The target is the putative HTH-type transcriptional regulator YybR.

Target sequence: MKPRRSVCPVACTLDILGDKWTLLVVRDMLLGNTMFKEFMASPEGIATNILSDRLQRLVECGIAERFTPEDSNGKDAYRLTPKGKDLRPVILAMLKWGEKHVEGSEARLKK

Starting minibinder sequence: DEFERNIRRQVREVKRQQRELTRRVLRRLRRAGASEEELAEAAAEIRRQAYAQMDRNLAPNLEADERARNQ

Computed backbone of the complex, before any changes:
């Protein structure tokens, strides 16, 4: 059993979600995306191996669940569990903070 | 739930508009002699703008969801 670095709930949350990609995958699930190809289409450009790893982690932590849609030709899909849907306020807080404090337009990004 | 219903409806519409705009812009650029690289870049820009609209739609829906949770 791997011990946590601390019992602080923020630190524990970051142990699961604390990288550049995982919360973007959650965002995409909130937008209704379920298929691997849909997550790959996001403009941030996640690599296939990273996406696969992050989906597995989300499932292992009970944030997402795997299912097989009837029209998917047997391909797996992913959706948020009730536990995962509790991340809605978290995503909202990040959106608000980013909109207020971080320049998000390409016109403001230095080349 | 109501959050999911609303966001999915809005995303479907944005994606529909993106597909239509992409077809029109790429047809126009191809007639004008654009390279495959130029076509790909134009499609990618339209996709980025569509995702930006989805993000703009996300916040109001999340705010409404938060209000519903606090009742």
């Amino acid at each position: 059993m791997k011990p946590r670095r601390s019992v602080c709930p923020v630190a524990c949350t970051l142990d699961i979600l604390g990288d550049k990609w995982t919360l973007l995958v959650v965002r995409d699930m909130l937008l209704g995306n379920t298929m691997f190809k849909e997550f790959m289409a996001s403009p941030e450009g996640i690599a296939t191996n990273i996406l696969s790893d992050r989906l597995q982690r989300l499932v292992e932590c009970g944030i997402a669940e795997r299912f097989t849609p009837e029209d998917s030709n047997g391909k797996d899909a992913y959706r948020l569990t009730p536990k995962g849907k509790d991340l809605r306020p978290v995503i909202l807080a990040m959106l608000k903070w980013g909109e207020k404090h971080v320049e998000g337009s390409e016109a403001r990004l230095k080349k | 739930d109501e959050f999911e219903r609303n966001i999915r409806r809005q995303v479907r519409e944005v994606k529909r508009q993106q597909r239509e705009l992409t077809r029109r812009v790429l047809r126009r650029l191809r007639r004008a002699g654009a390279s495959e690289e130029e076509l790909a870049e134009a499609a990618a820009e339209i996709r980025r703008q569509a995702y930006a609209q989805m993000d703009r739609n996300l916040a109001p829906n999340l705010e409404a969801d938060e209000r519903a949770r606090n009742q």

All structures and binding effects described here are computed predictions rather than measurements.

## Round 1: A59M

Ala59, in the binder's second helix, only grazes target Leu92 and Leu95. With methionine there, the ranking is essentially unchanged, and the starting sequence remains the working design. Met59 reaches target Leu95, Lys96 and Glu99, but the added contact brings no evident benefit.

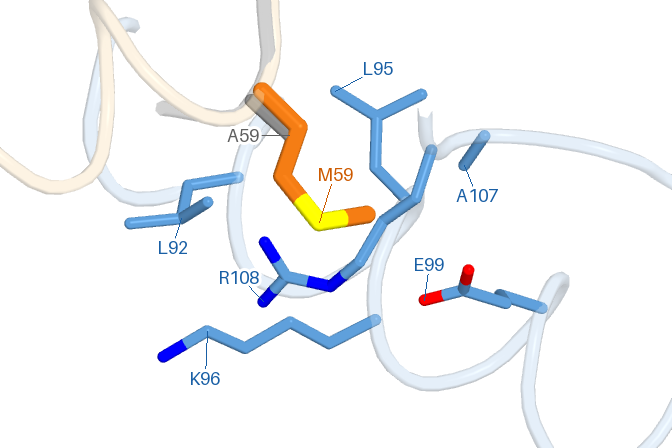
A59M near target Leu95, Lys96 and Glu99, with the old side chain gray, the new one orange and target residues blue. The close-ups each come from a single predicted structure, whose polar contacts are dashed; the text goes by what most predictions agree on, which may be fewer bonds.

## Round 2: R69E

Binder Arg69, late in helix 2, lies near the similarly charged target Arg88. Reversing its charge lowers predicted affinity. Glu69 finds no lasting partner, and the contacts do not explain why removing an apparent repulsion hurts.

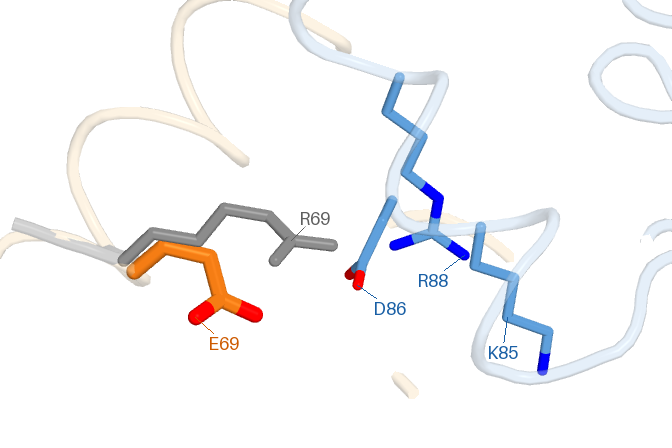
R69E beside target Lys85, Asp86 and Arg88.

## Round 3: A59M/P60V

The substitution of Ala59, near target Leu92 and Leu95, returns with one at Pro60, which has no stable target contact. The pair ranks higher and becomes the working design. Met59 rests against target Leu95 and Glu99, while Val60 stays off the interface. Since A59M alone is neutral, the gain probably comes from relieving helix 2 of a proline, perhaps in concert with the methionine.

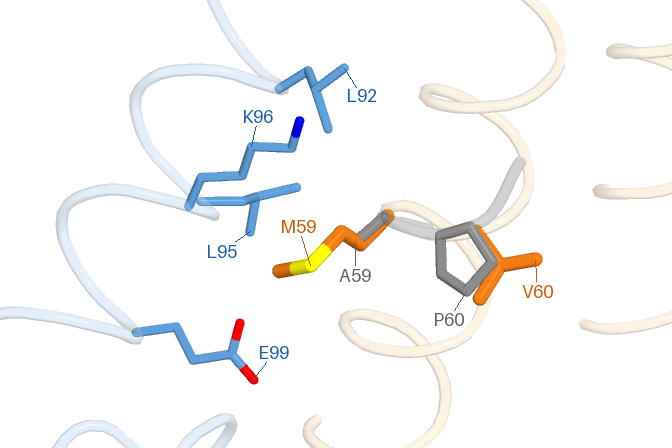
A59M/P60V with target Leu95 and Glu99.

## Round 4: R8H

Arg8, in the binder's first helix, has no persistent partner on the target. Predicted affinity is higher with histidine, which is carried forward. His8 lies against target Gly32, and binder Lys15 recovers a hydrogen bond to target Asn33 lost in round 3. A compact ring may suit the exposed backbone at a glycine.

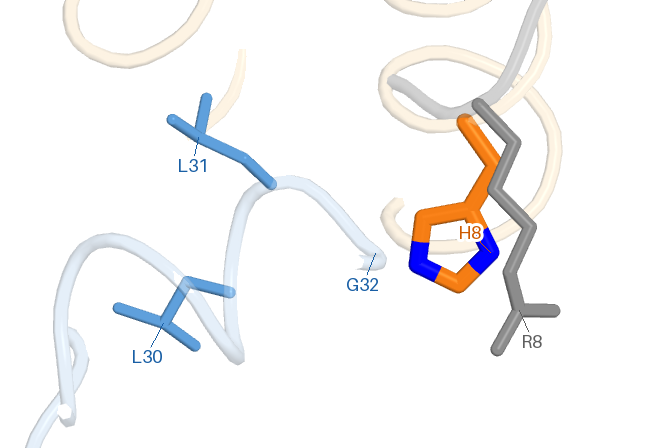
R8H beside target Leu30, Leu31 and Gly32.

## Round 5: Y51L

Binder Tyr51, in helix 2, covers Ser42 and Pro43 of a target loop. The leucine variant ranks lower. Leu51 retains only Pro43, while binder Lys15 and Met54 lose target Asn33 and Leu31, respectively. The broad aromatic ring probably seats this region better.

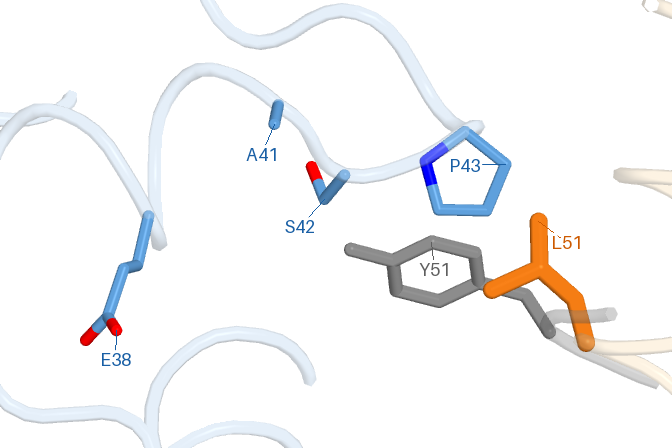
Y51L with target Ser42 and Pro43.

## Round 6: Y51T/L58R

Tyr51, against target Ser42 and Pro43, changes together with Leu58, which meets target Leu31 and Leu95. Predicted affinity is far lower, and the model yields no reliable binding arrangement. Burying a charge among leucines while removing an aromatic ring is a plausible cause, although the effects cannot be separated.

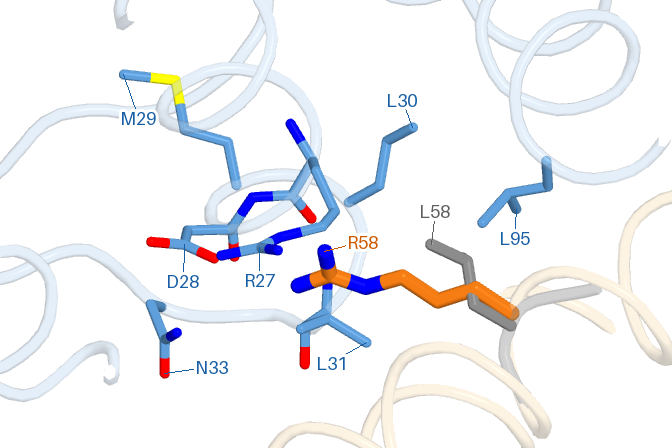
L58R superimposed on the earlier design's pose, near target Leu31 and Leu95.

## Round 7: A52I/L62F

In binder helix 2, Ala52 touches target Ala107, and Leu62 nestles among target Arg88, Ile91 and Leu92. This variant ranks far lower. Ile52 shifts to target Glu106, Phe62 loses Ile91, and binder Asp65 gives up its salt bridge to Arg88. The ring may be too bulky for this site, though Ile52 could share the blame.

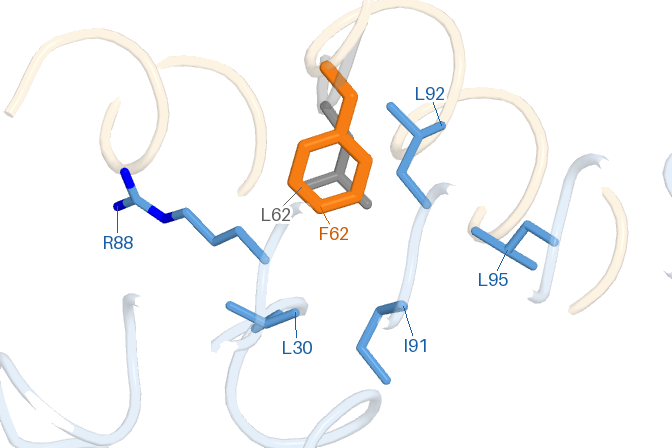
L62F among target Arg88, Ile91 and Leu92.

## Round 8: D55T/L62I

Binder Asp55 brushes target Arg27 and Leu95, while Leu62 occupies the site around target Ile91. Replacing both lowers predicted affinity. Thr55 settles against Leu95, but binder Leu58 loses that residue and Ile62 misses Ile91. Leucine's shape may matter at position 62, though neither substitution is tested alone.

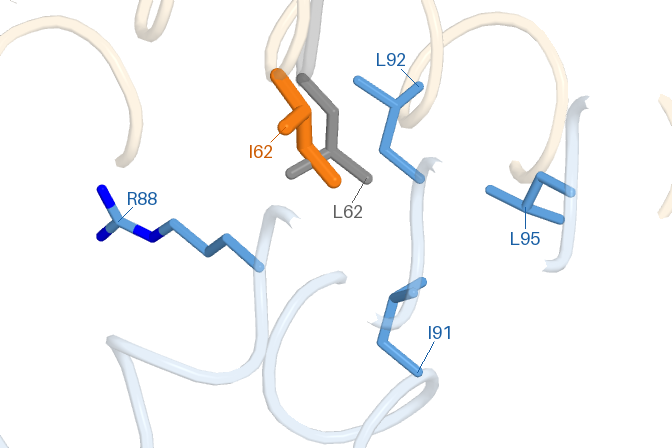
L62I with target Arg88, Ile91, Leu92 and Leu95.

## Round 9: D55W

Asp55, in marginal contact with target Arg27 and Leu95, now becomes tryptophan. The result ranks about level with the working design and is not kept. Trp55 leans on target Arg27 and Pro43, but binder Met54 and Leu58 lose target Leu31 and Leu95, respectively, so gains and losses may cancel.

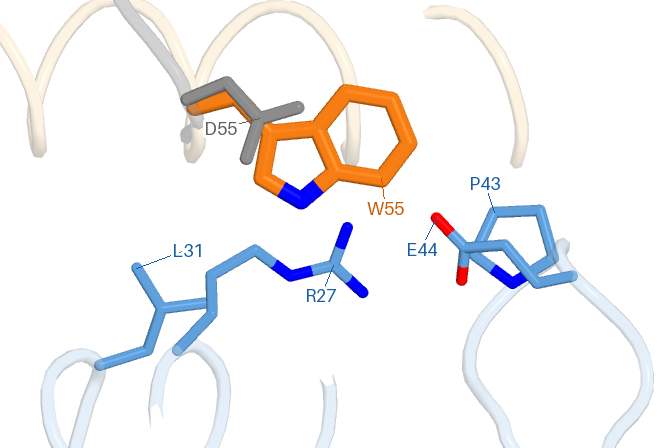
D55W near target Arg27 and Pro43.

## Round 10: M59K

Binder Met59 lies along target Leu95 and Glu99. Lysine leaves predicted affinity much the same, so methionine stays. Lys59 trades the Leu95 contact for a salt bridge with Glu99, apparently an even exchange.

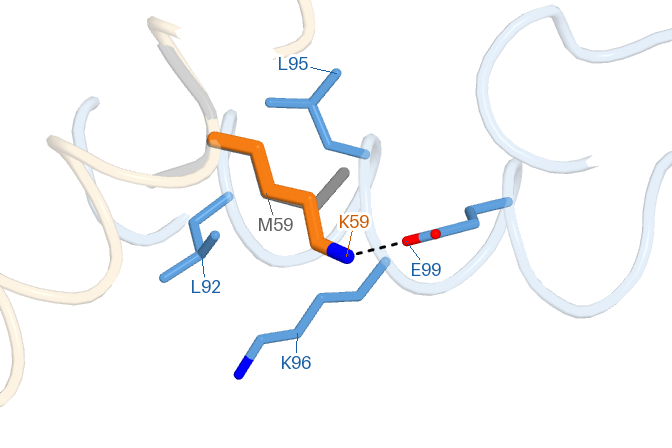
M59K beside target Leu95 and Glu99.

## Round 11: L62H

Leu62, against target Arg88, Ile91 and Leu92, is replaced on its own. The design ranks lower. His62 hydrogen-bonds to Arg88 and touches target Pro89 and Leu92, while binder Asp1 and Glu4 lose their salt bridges to Arg88. Like phenylalanine and isoleucine, histidine misses Ile91, which suggests that this hydrophobic contact is worth more than the new polar one.

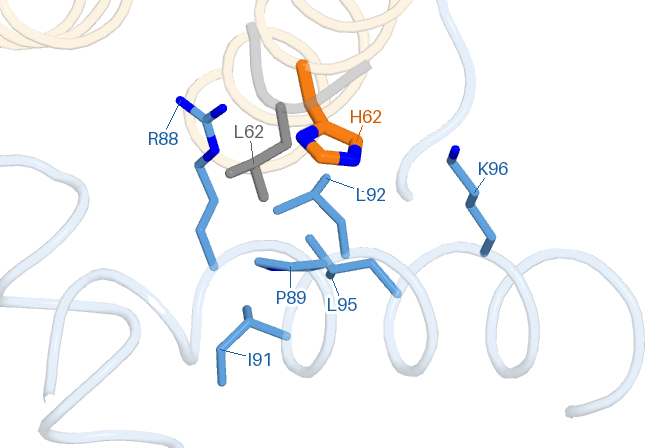
L62H among target Arg88, Pro89, Ile91 and Leu92.

## Round 12: A52V/R56L

Binder Ala52 contacts target Ala107, and binder Arg56 forms a salt bridge with target Glu99 while lying near target Arg108. The ranking hardly moves, and the pair is set aside. Val52 skims target Leu109, and Leu56 leaves the interface. Losing an attraction and a repulsion together may balance out.

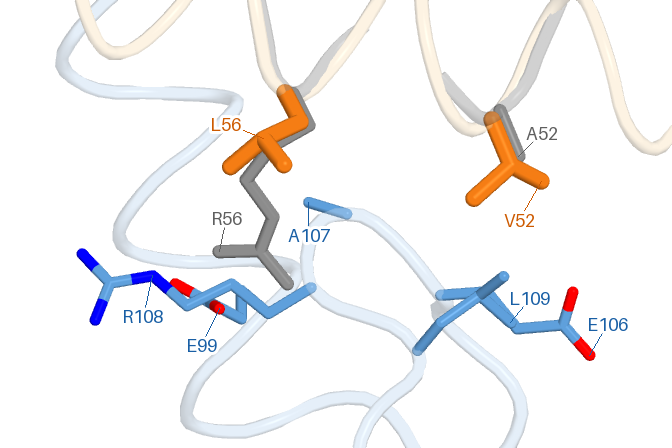
A52V/R56L with target Glu99, Ala107, Arg108 and Leu109.

## Round 13: I7L/Q49H

Ile7 in binder helix 1 rests on target Leu31, and Gln49 in helix 2 on target Leu109. Predicted affinity is about the same, leaving the working design in place. Both new side chains make only faint contact, and binder Asp1 and Phe3 disengage. A new hydrogen bond from binder His8 to the backbone of target Leu30 may compensate.

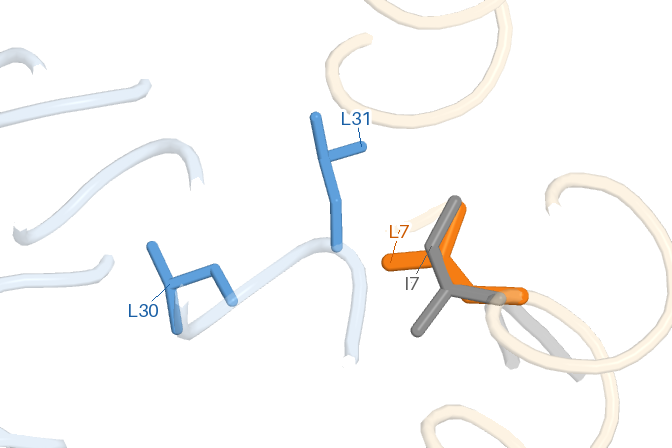
I7L beside target Leu30 and Leu31.

## Round 14: Q18E/D55N

Gln18 in binder helix 1 makes no sustained target contact, and Asp55 lightly touches target Arg27 and Leu95. The variant ranks higher and is adopted as the working design. Glu18 remains off the interface and Asn55 only grazes target Arg27 and Leu31, but binder Lys15 gains a salt bridge to target Glu38, and binder Arg56 no longer sits near target Arg108. These electrostatic changes may explain the gain, which cannot be assigned to either substitution.

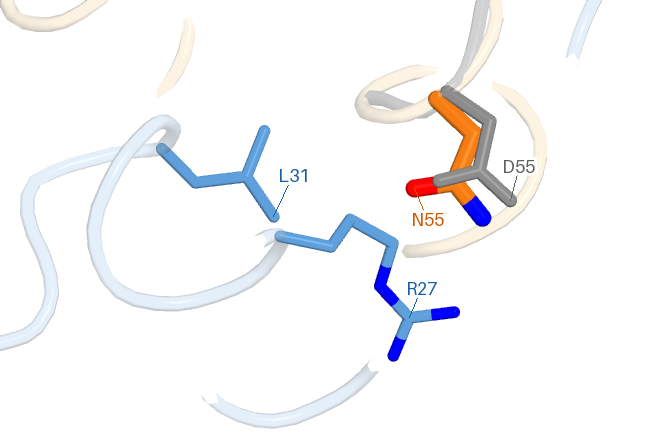
D55N near target Arg27 and Leu31.

## Round 15: L58M

Binder Leu58 spans target Leu31 and Leu95. Predicted affinity is lower with methionine. Met58 meets target Arg27, Leu30 and Leu31 but releases Leu95, suggesting that bridging the two leucines matters more than wider contact on one side.

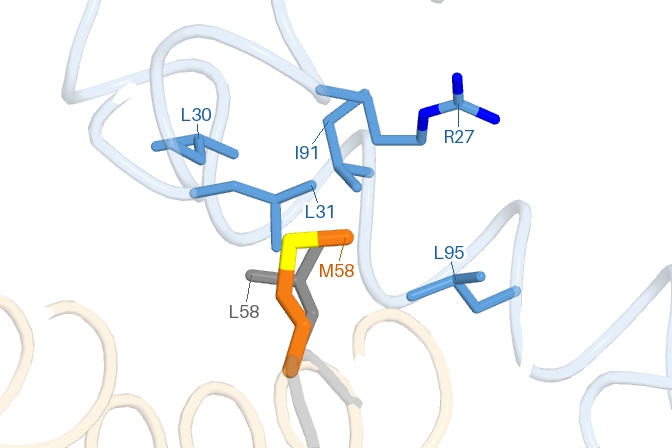
L58M with target Arg27, Leu30, Leu31 and Leu95.

## Round 16: N55Y/E66I

Binder Asn55 sits at the edge of target Arg27 and Leu31, and binder Glu66 lies against target Leu92. The combination ranks lower. Tyr55 hydrogen-bonds to Arg27 and presses on Leu31, and Ile66 adds target Pro89. However, binder Lys15 loses target Glu38 and binder Met54 loses Leu31, which may outweigh the additions; either substitution could be responsible.

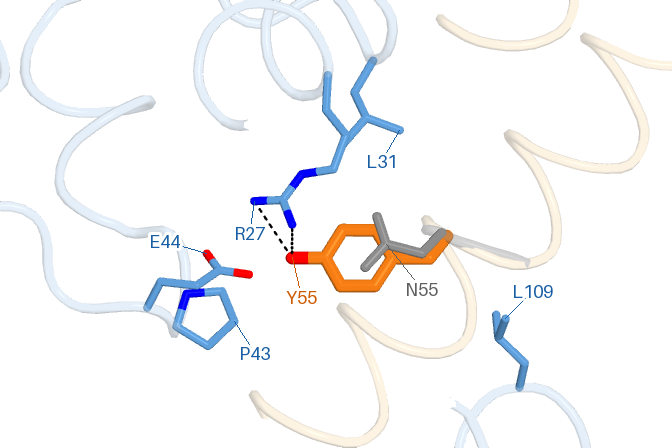
N55Y beside target Arg27 and Leu31.

## The resulting design and the target's preferences

The best design is that of round 14, which carries R8H/Q18E/D55N/A59M/P60V. It ranks far higher than the start, and its interface is predicted with confidence.

Final sequence: DEFERNIHRQVREVKRQERELTRRVLRRLRRAGASEEELAEAAAEIRRQAYAQMNRNLMVNLEADERARNQ

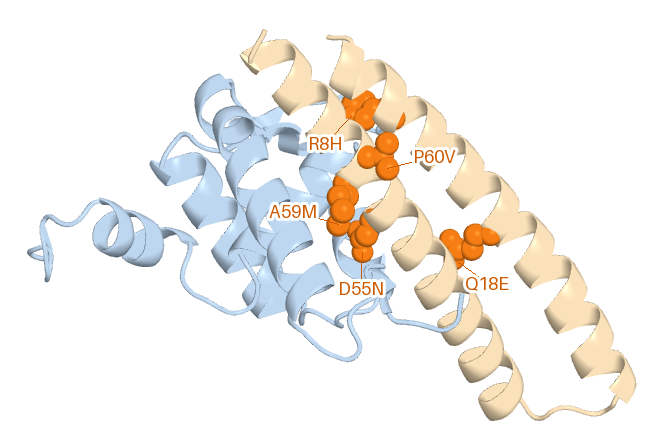
The final complex, with the target pale blue, the binder pale orange and side chains that differ from the start as orange spheres.

The predictions favor a closely fitted hydrophobic core on the binder: Leu58 bridging target Leu31 and Leu95, Leu62 reaching target Ile91, and the aromatic Tyr51 over target Ser42 and Pro43. Binder Ile7, Val11 and Met54 complete the cover of Leu31.

Around this core, the favored binder places histidine at position 8 against target Gly32, Lys15 by target Asn33 and Glu38, and acidic Asp1, Glu4 and Asp65 around target Arg88, although arginine outranks glutamate at position 69. Binder position 59 accepts methionine or lysine, valine is preferred to proline at 60 alongside Met59, and Glu18 and Asn55 are favored as a pair.

The changes to avoid are replacing the binder's leucines at 58 and 62, even conservatively, and shrinking Tyr51. Large aromatics at position 55 bring no predicted gain in the variants tried, where their new contacts come with the loss of existing ones.